Q: What surface of the target does this minibinder cover? The target is a DUF1840 domain-containing protein from Gammaproteobacteria, and the binder has 93 residues.

Target sequence: MLITFKSIAAAPVQMFGNVALQLLELMGRLPKAPGALFAEDVTEALALLQQGLSELEAREQAELPQDSADKEKPAVIPLKHRAVPLIALLQAAIREQKGVSWE

Starting binder sequence: SAKVLALAPKVMKKFRKIVEEMMGLNPFQSEEQEEDFVKFLEIVASQKTEEQVIQKVDSFVRANIGAEAYESSPKAKAEIRKLFLDHYKEVNN

Backbone model:
Amino acid sequence: MLITFKSIAAAPVQMFGNVALQLLELMGRLPKAPGALFAEDVTEALALLQQGLSELEAREQAELPQDSADKEKPAVIPLKHRAVPLIALLQAAIREQKGVSWE
Amino acid sequence: SAKVLALAPKVMKKFRKIVEEMMGLNPFQSEEQEEDFVKFLEIVASQKTEEQVIQKVDSFVRANIGAEAYESSPKAKAEIRKLFLDHYKEVNN
């Protein structure tokens, strides 16, 4: 399921559904579409998202062997990197005092 | 639309090849992500202008592939934009 994040403060962001649902869960929201945040709730959602991403990054760092230079290991795009455009949308919504929705 | 579905395998194959050259990664981790890509091809085909297509494509690639890699790979960026513009034109003509 492709999920679109929308705010009148920013251009829409289309994401692979499984990634979008993970990010919603970190934002403290039900991992489903459709959904919405009122303007006054966006700041807390962003803070929770950034905290959750930091915690996941720290956990992954602690689990990664230091001498693991294995060339055969599949590369994985970190969730933190995938979240960058959504974070920008949330920041724009905060600046313009607008809500955010996803479908 | 039936036309988007018919063209989707070719577009998906080309997109995979460009992303693999750009990053060394398969952009699709599952069949579900391939299905989501096809739904994105429907969104692209439904845009009113080429400028809107490019905005949608850039946003999608930044969110789902990687913003840093996309912005630091101008040749791949141009190829990806052309791929989706060609899709848009073919579906609407």
């Amino acid at each position: 399921m492709l999920i679109t994040f929308k705010s009148i403060a920013a251009a829409p962001v289309q994401m692979f559904g499984n990634v979008a649902l993970q990010l919603l869960e970190l934002m403290g929201r039900l991992p489903k579409a459709p959904g919405a945040l009122f303007a006054e709730d966006v700041t807390e959602a962003l803070a929770l998202l950034q905290q959750g991403l930091s915690e996941l990054e720290a956990r992954e760092q602690a689990e990664l062997p230091q001498d693991s230079a294995d060339k055969e290991k599949p590369a994985v795009i970190p969730l933190k990197h995938r979240a960058v455009p959504l974070i920008a949308l949330l920041q724009a919504a905060i600046r313009e005092q607008k809500g955010v929705s996803w479908e | 639309s039936a036309k988007v579905l018919a063209l989707a395998p070719k577009v998906m194959k080309k997109f995979r090849k460009i992303v693999e050259e750009m990053m060394g990664l398969n952009p699709f981790q599952s069949e579900e992500q391939e299905e989501d890509f096809v739904k994105f091809l429907e969104i692209v085909a439904s845009q009113k202008t080429e400028e809107q297509v490019i905005q949608k494509v850039d946003s999608f690639v930044r969110a789902n592939i990687g913003a840093e890699a996309y912005e630091s790979s101008p040749k791949a960026k141009a190829e990806i934009r052309k791929l989706f513009l060609d899709h848009y034109k073919e579906v609407n003509n």

A: It covers the target's N-terminal Met1 and Leu2, a loop and strand running from Ala11 to Phe16, and a neighboring patch that includes Ile77, His81 and Pro85. Binder helix 2 meets the N-terminus, helix 3 lies against the strand, and Met23 and Leu25 reach target Ile77. All structures and binding effects described here are computed, not measured.

Q: With the starting design as the parent, is D36M/I43Q deleterious to binding?

A: Yes, it is predicted to be deleterious, and the parent stays. Binder Asp36, in helix 2, hydrogen-bonds to the backbone of target Met1, Leu2 and Gly17, while Ile43 grazes target Leu2 and Gln14. Methionine is a poor substitute for a carboxylate facing backbone amides, which may explain the loss. The mutant cannot be placed reliably on the target, so its contacts are unknown.

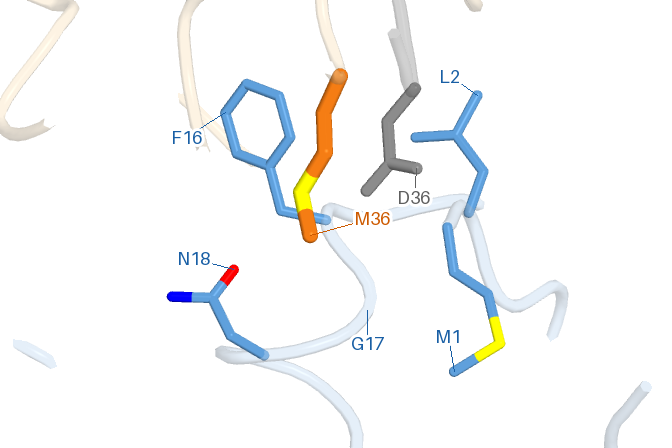
D36M beside target Met1, Leu2, Phe16 and Gly17, with the old side chain gray, the new one orange and target residues blue. Throughout, dashed lines are the polar contacts of just the one model drawn; the text follows the consensus of the predictions, so the two can differ.

Q: Would S59N/R62M tighten or loosen the grip on the target?

A: Tighten it greatly, by prediction, and this mutant becomes the parent. In binder helix 3, Asn59 keeps serine's hydrogen bond to the target Pro12 backbone and adds contact with Val13. Met62 rests against target Pro85, which arginine only skims; an uncharged side chain plausibly suits that ring. Elsewhere, binder Ala67 gains a backbone bond to target His81 and contact with Val84, although binder Asp36 loses its Gly17 bond. The credit belongs to the pair.

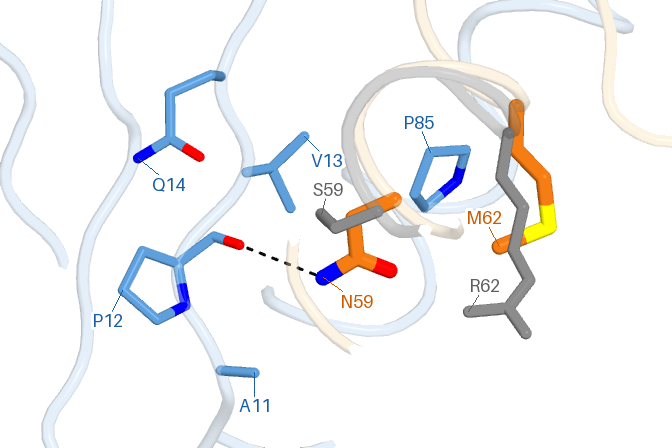
S59N and R62M with target Ala11 to Gln14 and Pro85.

Q: Is Q33D/M62R expected to increase affinity over this new parent?

A: No; a large decrease is expected. Binder Asp33, in helix 2, touches target Phe16 and bonds to Asn18 just as glutamine does, and Arg62 still meets target Pro85. These contacts explain little, though both replacements put charge beside nonpolar rings. The backbone bond between binder Ala67 and target His81 also disappears.

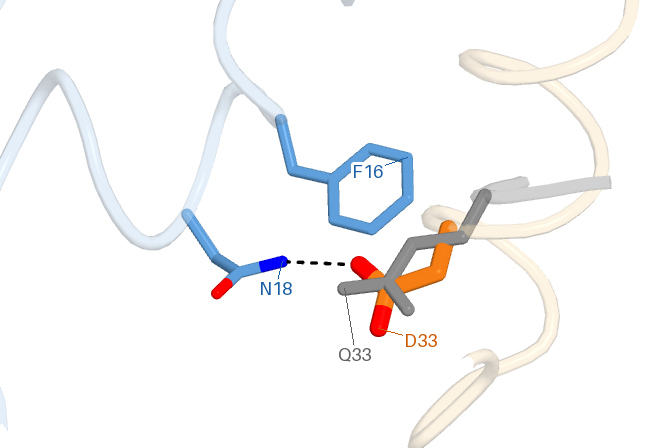
Q33D with target Phe16 and Asn18.

Q: Is Q33D/I43V deleterious?

A: Yes, severely so in the predictions. Binder Asp33 again keeps glutamine's partners, while the shorter Val43 only brushes target Gln14, against which Ile43 sits in the parent. The Ala67 bond to target His81 is lost again. Met62 is intact here, so suspicion falls on the shared aspartate, although neither mutant isolates it.

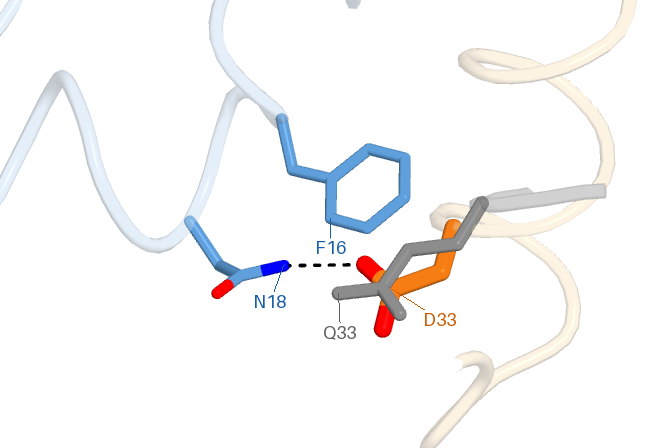
Q33D next to target Phe16 and Asn18.

Q: Would L25F/D36L tighten or loosen the grip?

A: Loosen the predicted grip considerably, with no dependable model of the complex. In the parent, binder loop residue Leu25 lies against target Ala75 and Ile77, and Asp36 bonds to the backbone of target Met1 and Leu2. A leucine side chain cannot make those bonds, and phenylalanine may crowd the loop contact.

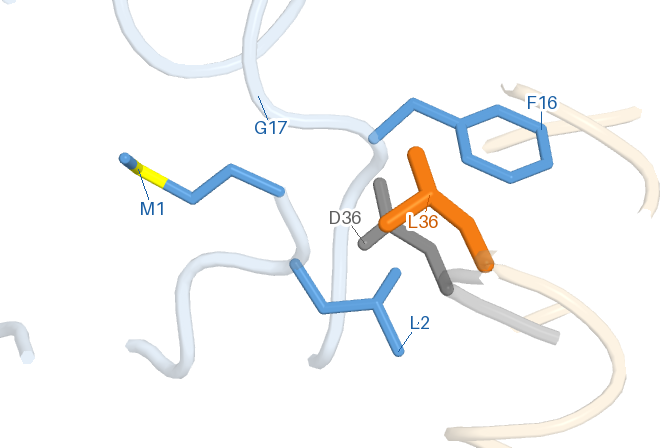
D36L with target Met1, Leu2, Phe16 and Gly17.

Q: Should F37H/G66S raise affinity?

A: No; a steep fall is expected, and the binder's placement becomes uncertain. Binder Phe37, in helix 2, only skims target Phe16, and loop residue Gly66 is at the edge of target Ile77 and His81. Such light contacts do not explain the result. Phe37 may support the binder's own core, or glycine may permit a turn that serine resists.

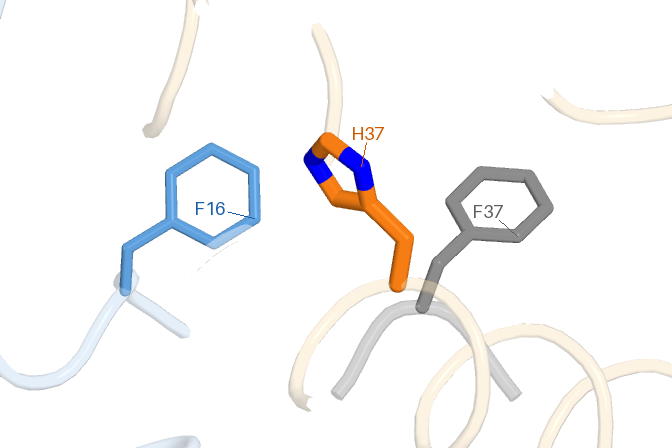
F37H near target Phe16.

Q: Does L25F/F60W harm binding?

A: Yes, it is predicted to do great harm. Binder Phe60, in helix 3, fits against Gln14 and Phe16 on the target strand, and Leu25 against target Ala75 and Ile77. Both replacements enlarge side chains that already make contact, so crowding is plausible, but there is no trustworthy bound structure to confirm it.

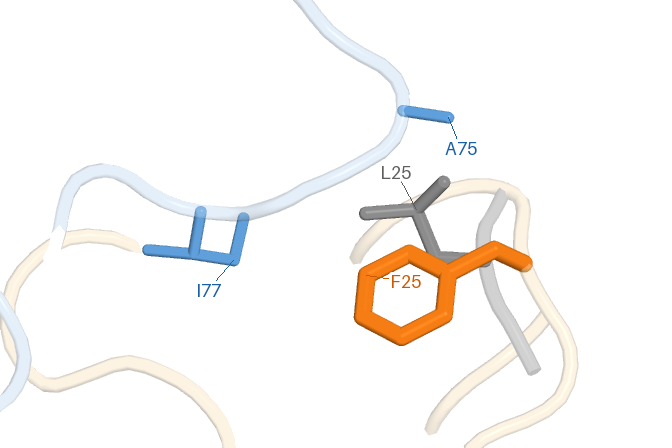
L25F, overlaid on the parent's pose, with target Ala75 and Ile77.

Q: Would D36E/N59E make the hold tighter or looser?

A: Much looser, as modelled. Binder Glu36 keeps aspartate's bonds to the target N-terminus and adds one to Gly17. Glu59, however, gives up asparagine's bond to the target Pro12 backbone and its contact with Val13. That looks the likelier cause: asparagine and serine can donate a hydrogen bond to a backbone carbonyl, whereas charged glutamate cannot.

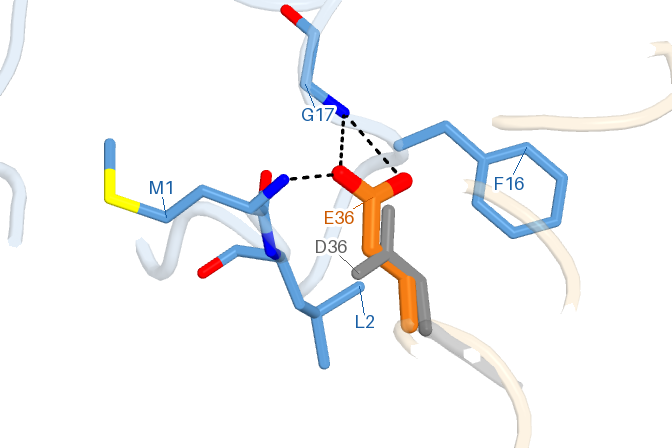
D36E with target Met1, Leu2, Phe16 and Gly17.

Q: Is Q33I/I43A expected to increase affinity?

A: No; a large decrease is expected, and no reliable binding arrangement emerges. In the parent, Gln33 touches target Phe16 and bonds to Asn18, while Ile43 leans on target Gln14. Isoleucine cannot form that bond, and alanine is probably too short to reach Gln14. Their separate costs are unknown.

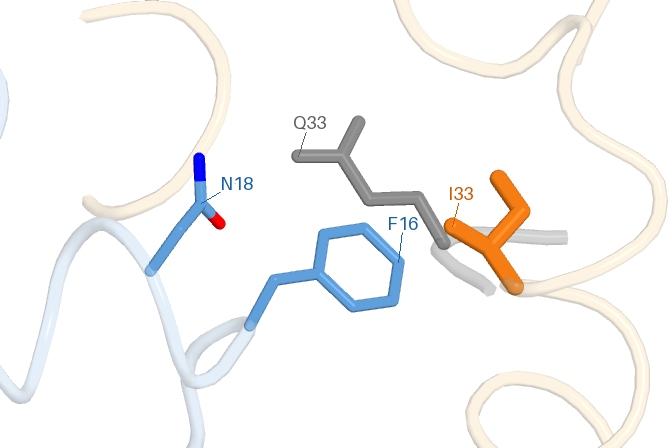
Q33I with target Phe16 and Asn18.

Q: Is F28G/A67Q deleterious to binding?

A: Yes, strongly, by prediction. Binder loop residue Phe28 contacts target Phe16, and Ala67, in helix 4, sits against target Val84 while bonding backbone to backbone with His81. Glycine removes the ring and may slacken the loop, and glutamine may be too long for so close an approach. The mutant's position on the target is unresolved, so both ideas are inferences.

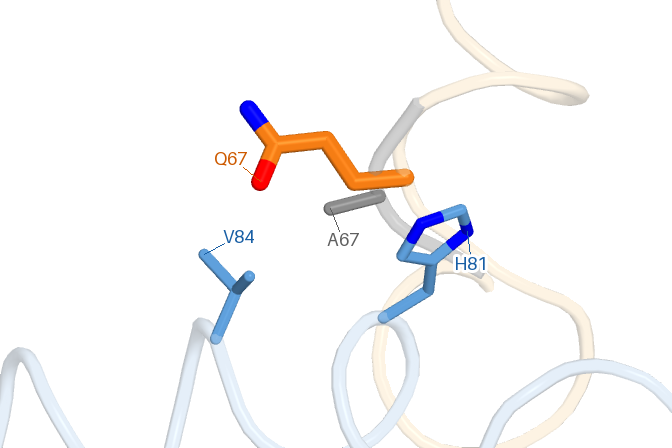
A67Q with target His81 and Val84.

Q: Would L25E/A67Y tighten or loosen the grip?

A: Loosen it sharply, according to the calculations. Binder Glu25 loses leucine's contacts with target Ala75 and Ile77 and merely grazes Val76, consistent with a charge being unsuited to that nonpolar patch. Tyr67 touches target His81 and Val84 but lacks alanine's backbone bond, perhaps because its ring holds the chains apart.

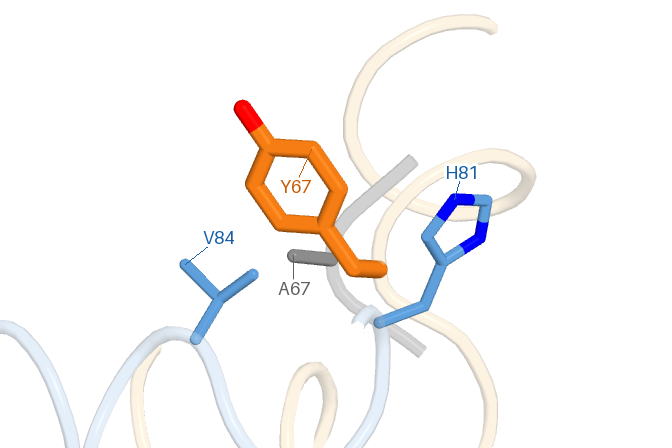
A67Y with target His81 and Val84.

Q: Is higher affinity expected from I65L/G66N?

A: No, much lower affinity is expected. At the end of binder helix 3, Leu65 stays as marginal to target Ile77 and Arg82 as isoleucine. Asn66 makes fuller contact with Ile77 than glycine does, but binder Met23 loses Ile77, Leu25 loses target Ala75, and Ala67 loses its bond to target His81. A side chain at 66 may disturb this turn, which would also fit the G66S mutant.

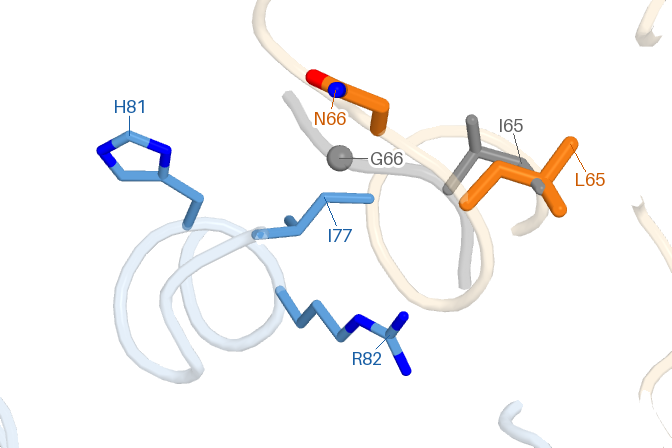
I65L and G66N with target Ile77, His81 and Arg82.

Q: Is Q33I/I65Y deleterious?

A: No; it is predicted to be advantageous, and it becomes the parent, keeping Asn59 and Met62. Binder Ile33 drops the bond to target Asn18 but still touches Phe16. Tyr65 now reaches Phe16 too, while binder Phe28 leaves it, and Asn59 gains contact with target Pro85. Contact between aromatic rings may help, though neither replacement is isolated. Since Ile33 is tolerated here, I43A looks the likelier problem in Q33I/I43A.

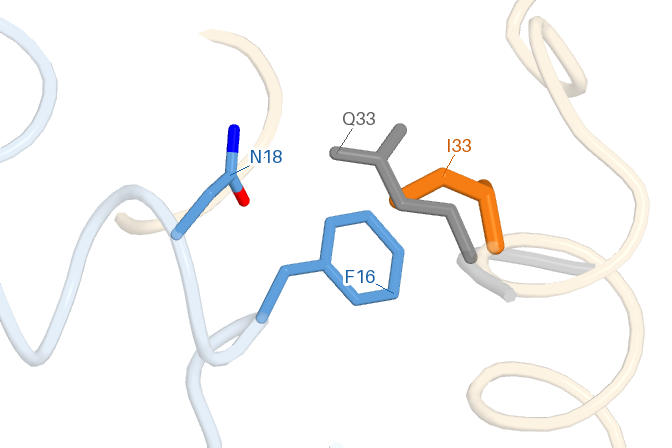
Q33I beside target Phe16 and Asn18.

Q: Would M22Y/D36Y tighten or loosen this parent's grip?

A: Loosen it a great deal, in the model. Binder position 22, in helix 1, has no lasting target contact with either side chain. Tyr36 keeps a bond to the target Met1 backbone but loses aspartate's contact with Leu2. Binder Glu32 also loses its bond to Met1, and Met23 slips off target Ile77. The larger ring at 36 may fit the N-terminus poorly.

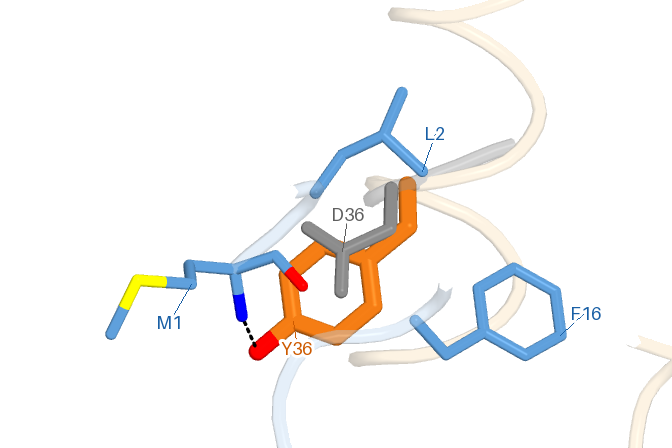
D36Y with target Met1, Leu2 and Phe16.

Q: Is M22W/E32A expected to increase affinity?

A: No; a large drop is expected, without a credible bound structure. Alanine removes the carboxylate of binder Glu32, a helix 2 residue that bonds to the target Met1 backbone and may complement the N-terminal positive charge. Met22 makes no consistent target contact, but both mutants with a ring there fare badly, so disruption of the binder itself is also possible.

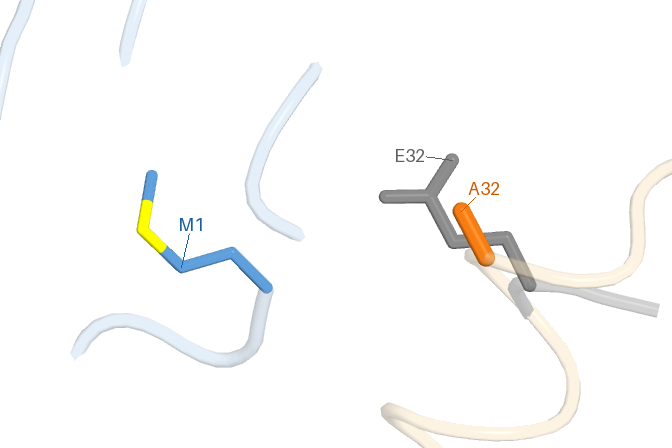
E32A with target Met1.

Q: Does I33D/Y65L hurt binding?

A: Yes, predicted binding suffers greatly. Binder Leu65 touches target Ile77 instead of tyrosine's partner, Phe16. Asp33 stays against Phe16 and restores a hydrogen bond to target Asn18, which evidently is not enough. Every mutant carrying Asp33 does poorly, suggesting a cost to placing its charge beside that ring, though another replacement always accompanies it.

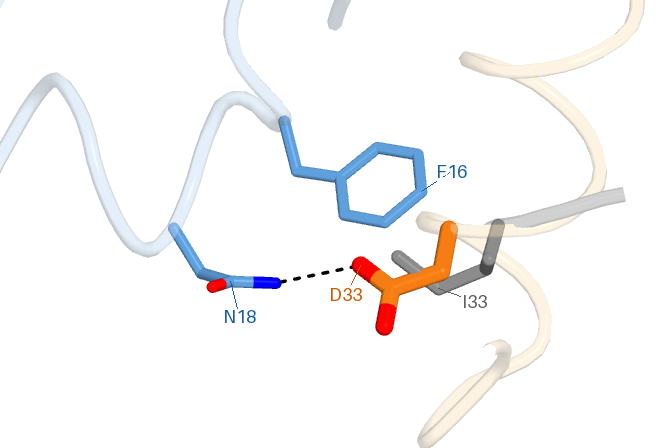
I33D with target Phe16 and Asn18.

Q: Would I33Q/K56V tighten or loosen the grip?

A: Tighten it, by prediction, and both replacements are kept. Binder Gln33 touches target Phe16 as isoleucine does, without recovering the Asn18 bond. In helix 3, Val56 takes over lysine's contact with target Pro12, and a compact nonpolar side chain may suit that ring better. Binder Tyr65 no longer rests on Phe16, however, so the contacts do not clearly explain the gain.

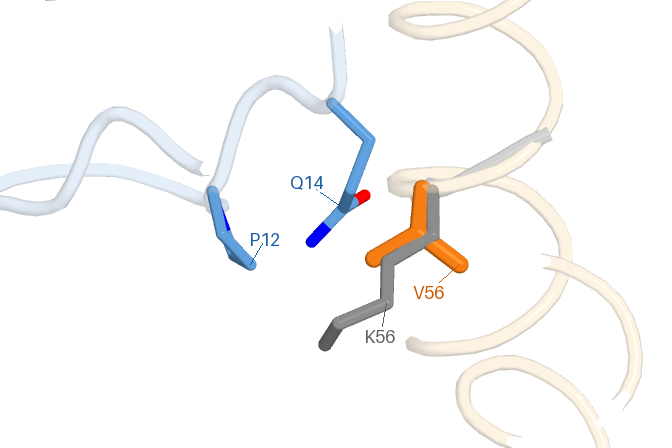
K56V with target Pro12 and Gln14.

Q: Which design is best overall?

A: That last mutant, which differs from the start by K56V/S59N/R62M/I65Y, with position 33 back at glutamine. It is predicted to bind far better than the start, and its interface is modelled with confidence.

Final binder sequence: SAKVLALAPKVMKKFRKIVEEMMGLNPFQSEEQEEDFVKFLEIVASQKTEEQVIQVVDNFVMANYGAEAYESSPKAKAEIRKLFLDHYKEVNN

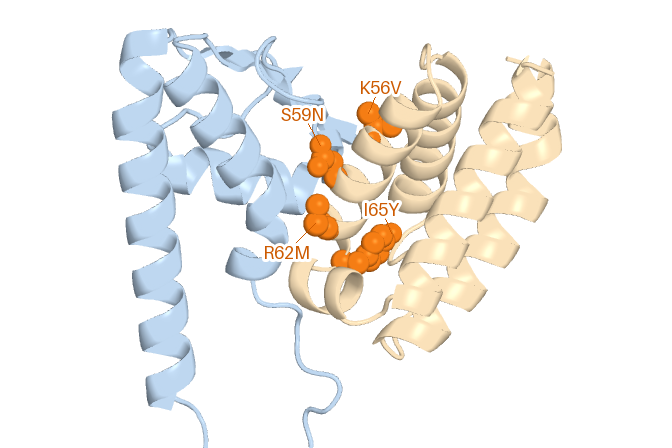
The whole final complex, with the target pale blue, the binder pale orange and side chains that differ from the start as orange spheres.

Q: What does this target want from a binder?

A: The predictions favor hydrogen bonds to its exposed backbone, surrounded by nonpolar contacts. Acidic binder residues Glu32 and Asp36 meet the N-terminus, while the amides Asn59 and Asn64 bond to the backbone at target Pro12 and at Gln14 and Phe16, respectively. Around them, binder Val56 and Met62 cover target Pro12 and Pro85, Ile43 and Phe60 cover the strand, and Met23 and Leu25 cover target Ile77. Small residues are favored at binder 66 and 67, tyrosine at 65, and uncharged glutamine or isoleucine at 33.

The predictions disfavor acidic side chains at binder 25, 33 and 59, nonpolar or aromatic ones at 36, shorter ones at 28, 32 and 43, histidine at 37, and added bulk at 22, 25, 60, 66 and 67. Because every mutant changes two positions, each single-position preference remains an inference.